The target is a DUF2190 domain-containing protein, possibly just one domain of it. Its site spreads across strands, loops and a short stretch of helix, and the binder is an antibody Fv.

Target sequence: MFTIASRAIGAVEPFCYLPGGEGLVPGAAAALTGGKLTAATATTRPTHILIGPARPDGLYPAMPVLPTTVFETKANATVADTLVGSAVTLNEAGDGVTATTASGVFRILATDGQDGGGTVRGCFI

Starting design: VH: EVQLVESGGGLVQPGGSLRLSCAASGFTFSDYYMHWVRQAPGKGLEWVAYILPFVGDTSYADSVKGRFTISADTSKNTAYLQMNSLRAEDTAVYYCARSPLKTQGTADYWGQGTLVTVSS VL: DIQMTQSPSSLSASVGDRVTITCRASQSIYKKLAWYQQKPGKAPKLLIYSASKLQSGVPSRFSGSRSGTDFTLTISSLQPEDFATYYCQQNKFNTFTFGQGTKVEIK

The two are predicted to dock like this:
Amino acid sequence: MFTIASRAIGAVEPFCYLPGGEGLVPGAAAALTGGKLTAATATTRPTHILIGPARPDGLYPAMPVLPTTVFETKANATVADTLVGSAVTLNEAGDGVTATTASGVFRILATDGQDGGGTVRGCFI
Amino acid sequence: EVQLVESGGGLVQPGGSLRLSCAASGFTFSDYYMHWVRQAPGKGLEWVAYILPFVGDTSYADSVKGRFTISADTSKNTAYLQMNSLRAEDTAVYYCARSPLKTQGTADYWGQGTLVTVSS
Amino acid sequence: DIQMTQSPSSLSASVGDRVTITCRASQSIYKKLAWYQQKPGKAPKLLIYSASKLQSGVPSRFSGSRSGTDFTLTISSLQPEDFATYYCQQNKFNTFTFGQGTKVEIK
């Protein structure tokens, strides 16, 4: 699950309600394509993060991804110190990250140092 | 050569304000966390704040939240500490330090410090 | 917040002595711990990062170790230039917390 760790001083967090396809879960990354949110794949540069479930009218609360927003999420593998500064891919569900750097979309800025998949902080590129 | 040069220290009354500067050179400023760490006379080190200038990520020690603001100007490679509502316990040498992204929070270079004295 | 408890607060030693300084973290910080040396009137100098990794240019008589939340700085044979104050520092997610410091003095 992607949650906000920090953001630019003085900014109000913008979000809006958008129509979405199948497979959208709270805290997961999504791309706005053709006016509709779709789940991000491992290498998709997301446009939004889902911040809650769909309303009864089918619209999802979604926060735009800004390059200056620092997110916190879980990794599914050890993110070695040597990967800090590099971009990694999203996990299969789009609600966390891998330690894979080929076609990475999430730049690692900090780790908690846990082996086997800990908490990381970063920003989308 | 890496350099960090603090300036802006001085004598100030309780309740006053002061702005510290940390001019950085010899490295890619956006690749580093910038920290302020202070040391009261005869006391230990106390972390004050950090900024990652690239994204504007900031954090503060509880003792200074709401009174101090860290900022950076990437065009000048300079970090700042705006200190408001100063108290006698803020009297210290204020060090600027950098921390590489890859080593995360290890301050590998420190400036020489600037003295702030808060006294009636 | 993470608290760092450093001990002893001071010690006296002779040149050639083996010196051990300890820090305990109030919660798990994994390997996110650094050790610094500070001489009077000077800025701190990084000795050890990631609990046990020696910073470039630091003599090999300095070493760091970790057992759970307990961390140790060891100076295997104290030299005259090693009389200083030493600080541990946790750096999980770049929010620093320092130990209280250990002053190493000439016996």

All structures and binding effects here are computed estimates that no experiment has tested. Numbering is sequential along each chain. HC and LC mark the antibody's heavy and light chains, and unmarked residues belong to the target.

Problem: What does HC K102R + LC F93L + LC N94S, in CDR-H3 and CDR-L3, do to the starting design?

Solution: This candidate is expected to be a stronger binder and becomes the working design. HC R102 packs against T82 and V84, which lysine only grazed. LC L93 keeps phenylalanine's contacts with A110, T111, T119 and R121 but leaves D112. R121 gains packing from LC S94, a hydrogen bond from HC Y50 and a salt bridge from HC D57, while HC L101 and HC Q104 lose some contacts. Better engagement of R121 may explain the gain, but no single mutation can be credited.

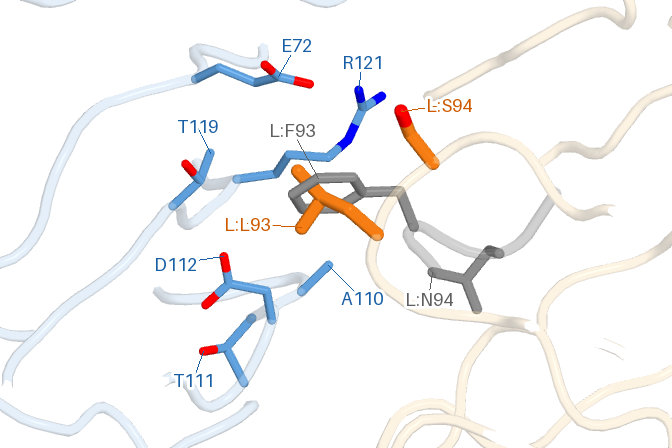
LC F93L + LC N94S near A110, T111, T119 and R121, with old side chains gray, new ones orange and target residues blue. Here and below, any dashes link polar atoms that lie close in one sampled model; some don't hold up in repeat predictions, and the text doesn't count them.

Problem: How does the working design take HC V55D, in CDR-H2, + LC L93V?

Solution: The modelled interaction gets much weaker. No reliable pose emerges, so explanations are tentative. Valine may be too short to cover LC L93's patch, and aspartate brings charge near the nonpolar V70 and L109.

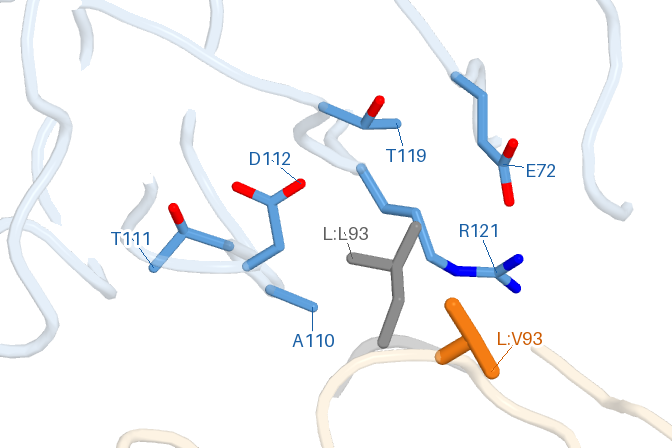
LC L93V overlaid on the earlier pose, beside A110, T119 and R121.

Problem: What follows from HC Y50F + HC G56R, both in CDR-H2?

Solution: Predicted binding is essentially unchanged, and the working design stays. Removing the HC Y50 hydroxyl ends its hydrogen bond to R121, which therefore seems dispensable. Arginine at HC 56 only brushes S6, as glycine did.

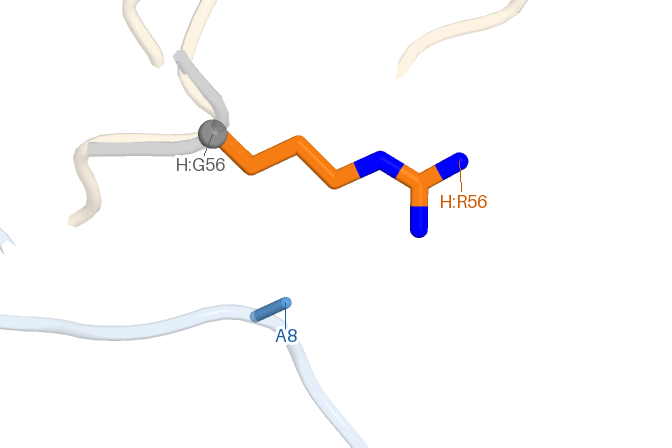
HC G56R with target A8.

Problem: What about HC L101W, in CDR-H3, + LC L93N?

Solution: The calculation strongly disfavors this candidate and finds no dependable pose. Tryptophan may be too bulky where HC L101 met V84, or polar asparagine may be a poor substitute for leucine's packing.

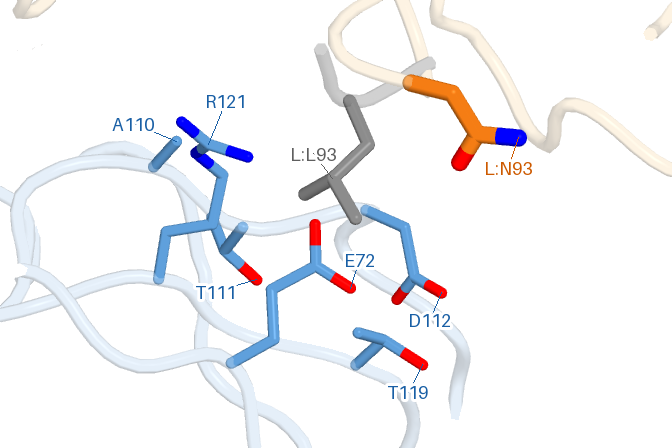
LC L93N superimposed on the earlier pose, near A110, T119 and R121.

Problem: How do the neighboring mutations LC L93I + LC S94F fare?

Solution: A much weaker binder is expected, with its placement uncertain. Isoleucine is as hydrophobic as leucine but branches closer to the backbone, which could spoil the fit. Alternatively, phenylalanine may crowd R121 where serine fitted.

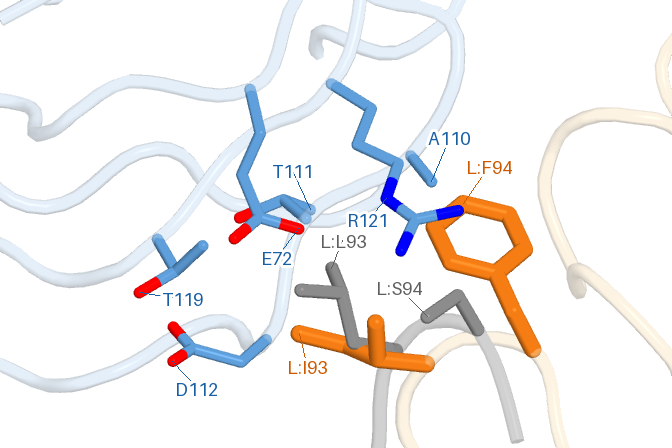
LC L93I + LC S94F with E72, T119 and R121.

Problem: What happens with HC T58N, in CDR-H2, + HC R102F?

Solution: The modelled interaction weakens. The ring at HC 102 keeps V84 but trades T82 for D81, whose negative charge it cannot complement. HC N58 loses threonine's faint touch on R121, and LC S94 also comes away from that arginine.

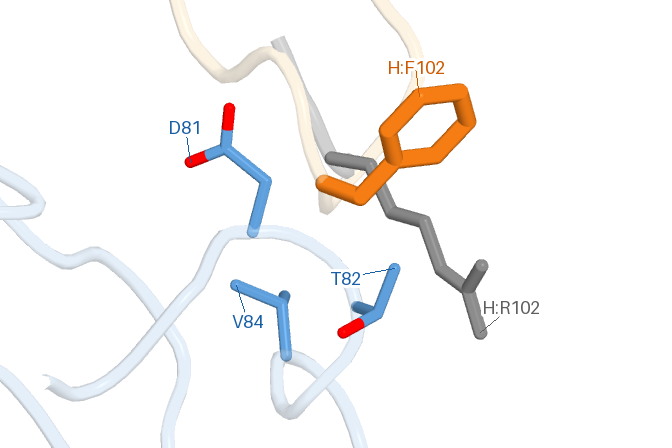
HC R102F beside D81, T82 and V84.

Problem: What if HC R102S + LC L93F shortens one side chain and restores an original ring?

Solution: This is disfavored by the calculation. LC F93 regains D112, but serine packs only on D81, giving up T82 and V84. R121 loses its contacts with HC Y50, HC D57 and LC S94. The starting design, also with LC F93, lacked these too, hinting that leucine leaves R121 better placed.

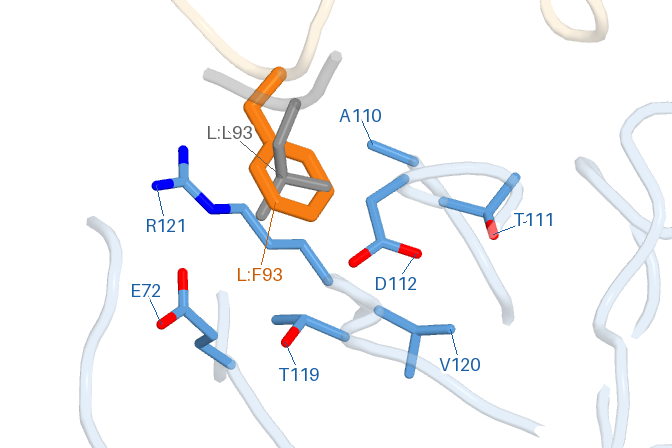
LC L93F with A110, D112, T119 and R121.

Problem: What comes of HC R102N + LC L93T?

Solution: The candidate is expected to bind far more weakly, and its pose is unresolved. Both replacements are shorter and polar, so packing may suffer at both V84 and the patch around A110.

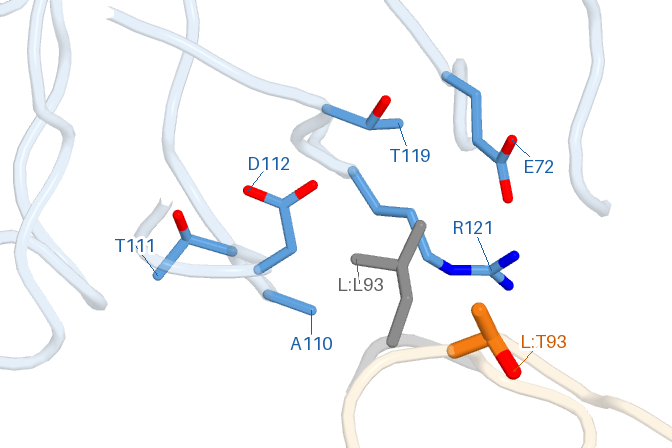
LC L93T laid over the earlier pose, with A110, T119 and R121.

Problem: How does HC Q104I, in CDR-H3, + LC L93K compare?

Solution: It is heavily disfavored, with no trustworthy modelled complex. Lysine would put positive charge near R121, while isoleucine changes the shape and polarity of a side chain resting on A110. Either could be responsible.

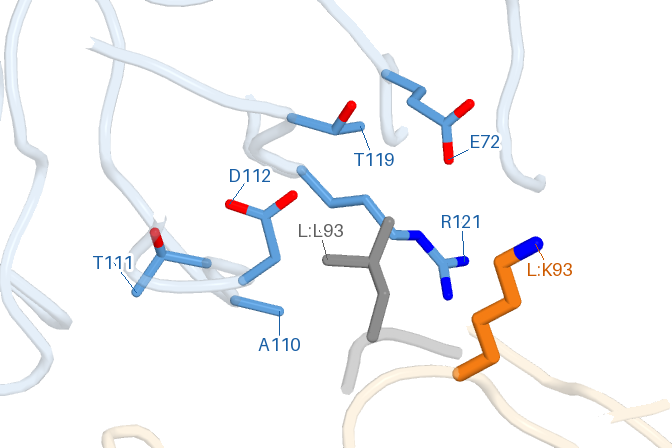
LC L93K near A110, T119 and R121.

Problem: What does HC G56A + HC D57E + HC T58Q do within CDR-H2?

Solution: The modelled interaction becomes far weaker. Glutamate retains aspartate's salt bridge to R121 and packing on V70, but loses the hydrogen bond to S6. HC Q58, HC Y50 and LC S94 all lose touch with R121. New packing by HC A56 on A8 and HC V55 on V70 apparently cannot compensate.

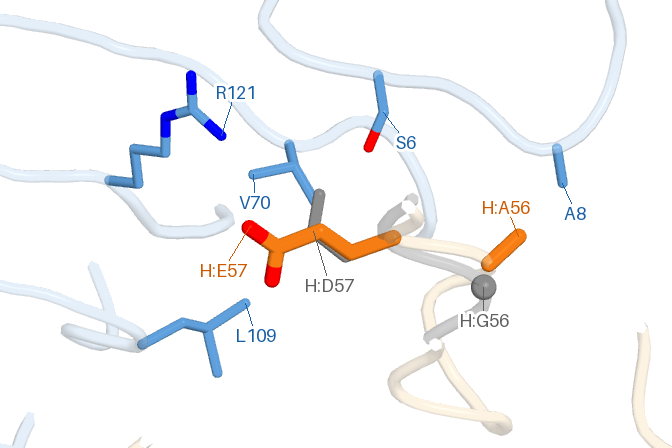
HC D57E + HC G56A with S6, A8, V70 and R121.

Problem: And HC D57E + LC K92N, the latter in CDR-L3?

Solution: A far weaker binder is predicted, without a settled pose. Glutamate's extra carbon may prevent it from serving S6 and R121 together, and asparagine removes a positive side chain that lay against the acidic D112.

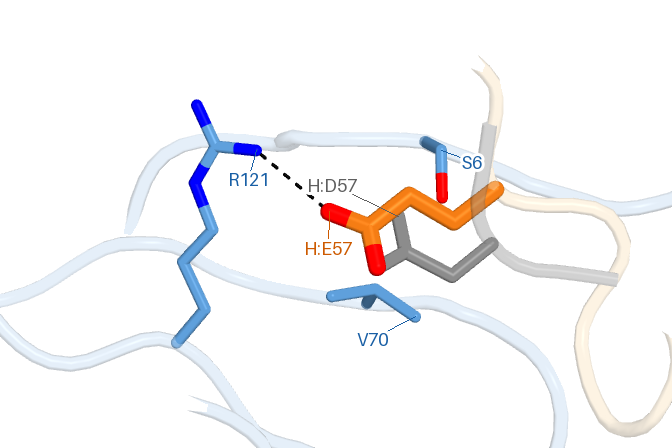
HC D57E beside S6, V70 and R121.

Problem: What results from HC D57E + LC Y30R, the latter in CDR-L1?

Solution: The calculation sharply disfavors the pair and cannot place it reliably. Arginine replaces a ring that packed on Q114. However, HC D57E has now accompanied large predicted losses with different partners, making it the likelier cause.

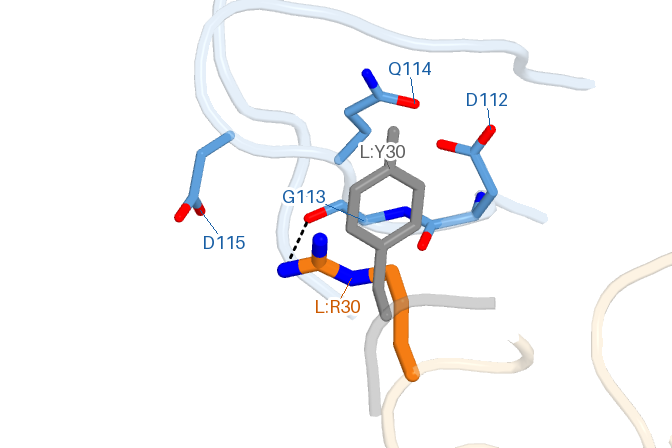
LC Y30R with the target's D112, G113, Q114 and D115.

Problem: What is the effect of HC Y33W, in CDR-H1, + HC Y50F?

Solution: The modelled interaction gets stronger, and both mutations enter the working design. HC Y33 hydrogen-bonded to the backbone of L109, whereas tryptophan packs against that residue, a natural pairing of broad ring and hydrophobic leucine. HC F50 again gives up the R121 hydrogen bond. Since it belonged to a neutral pair earlier, tryptophan probably supplies the gain, though it is never tested alone.

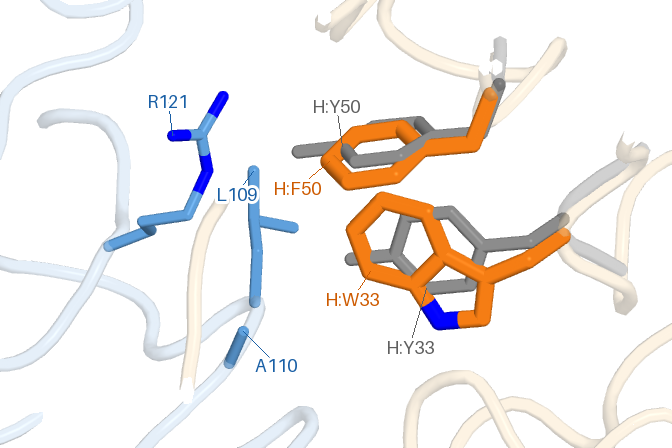
HC Y33W + HC Y50F with L109, A110 and R121.

Problem: What happens when HC F54S, in CDR-H2, + LC Y30T removes two aromatic rings?

Solution: The calculation favors this candidate, which becomes the working design. HC F54 only grazed L109, and serine makes no steady contact. LC Y30, which in the preceding design packed on G113 and D115 and hydrogen-bonded to D115, gives way to a threonine that bonds to the D112 backbone and packs on Q114. LC S94 gains a hydrogen bond to R121. A small hydroxyl side chain may fit this target loop more closely, although the two mutations cannot be separated.

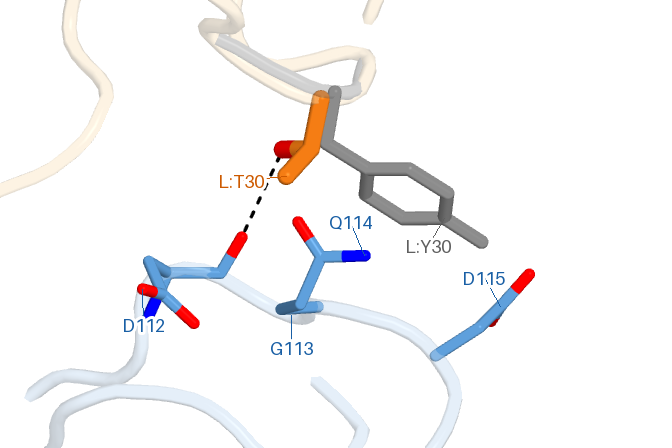
LC Y30T beside D112, G113, Q114 and D115.

Problem: How does HC V55A + HC D57N + HC L101V fare?

Solution: Much weaker binding is expected, and no convincing pose is found. Asparagine lacks the charge for HC D57's salt bridge to R121. Alanine trims a side chain now packed on L109, while valine shortens one only lightly engaged. The lost charge is a plausible cause, but is not isolated.

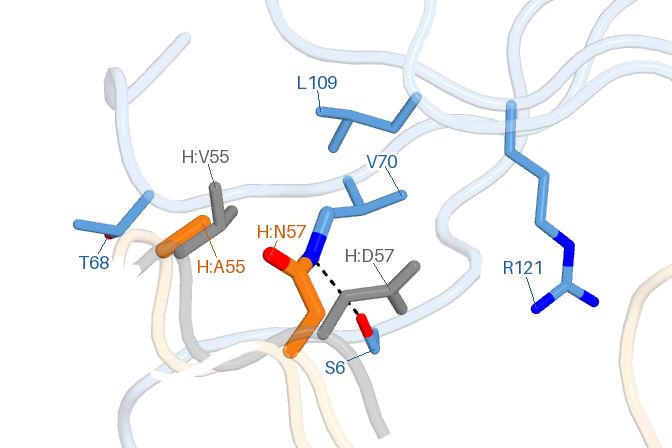
HC D57N + HC V55A with S6, V70, L109 and R121.

Problem: What does HC F50K + HC G56W bring?

Solution: The modelled interaction gets weaker. HC W56 packs on A8 and hydrogen-bonds through its backbone to S6, where glycine hardly touched. But HC K50 sits close to the like-charged R121, and repulsion may outweigh those gains. Also lost are HC W33's packing on L109 and the hydrogen bonds from the HC T58 backbone to R121 and from LC S94 to E72.

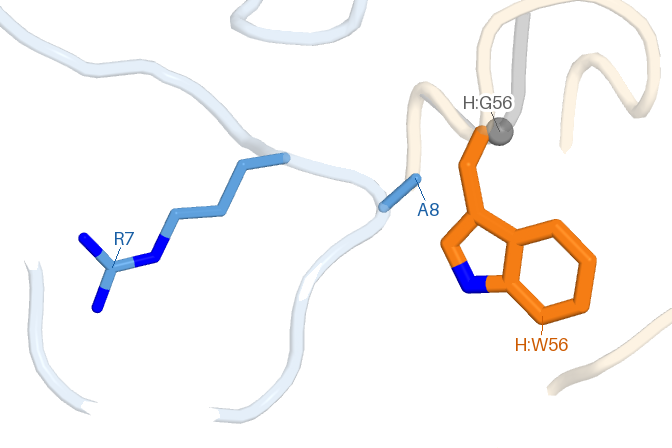
HC G56W with R7 and A8.

The best design overall carries HC Y33W + HC Y50F + HC F54S + HC K102R + LC Y30T + LC F93L + LC N94S. It is expected to be a much stronger binder than the starting design, and its interface is modelled with confidence.

Final design: VH: EVQLVESGGGLVQPGGSLRLSCAASGFTFSDYWMHWVRQAPGKGLEWVAFILPSVGDTSYADSVKGRFTISADTSKNTAYLQMNSLRAEDTAVYYCARSPLRTQGTADYWGQGTLVTVSS VL: DIQMTQSPSSLSASVGDRVTITCRASQSITKKLAWYQQKPGKAPKLLIYSASKLQSGVPSRFSGSRSGTDFTLTISSLQPEDFATYYCQQNKLSTFTFGQGTKVEIK

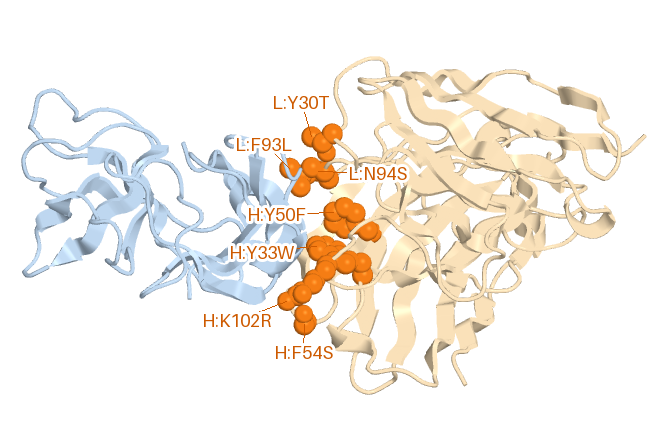
The whole final complex, with the target pale blue, the binder pale orange and side chains that differ from the start as orange spheres.

What does this target want? The predictions favor surrounding R121 with a short acid at HC 57, which also bonds to S6, a small hydroxyl at LC 94, which also bonds to E72, and leucine at LC 93, which also covers A110, T111 and T119. They favor hydrophobic packing on L109 from HC W33 and HC V55, and a long arginine at HC 102 against T82 and V84. Near the target's acidic residues, the preferred design uses LC T30 at the D112 backbone and retains LC K92 against D112 and LC K32 in a salt bridge with D81.

The predictions argue against lengthening or neutralizing HC D57, adding positive charge beside R121, shortening HC R102, or placing polar or beta-branched residues at LC 93. Each of these warnings rests on candidates carrying several mutations, so the repeated patterns at HC 57 and LC 93 deserve the most weight.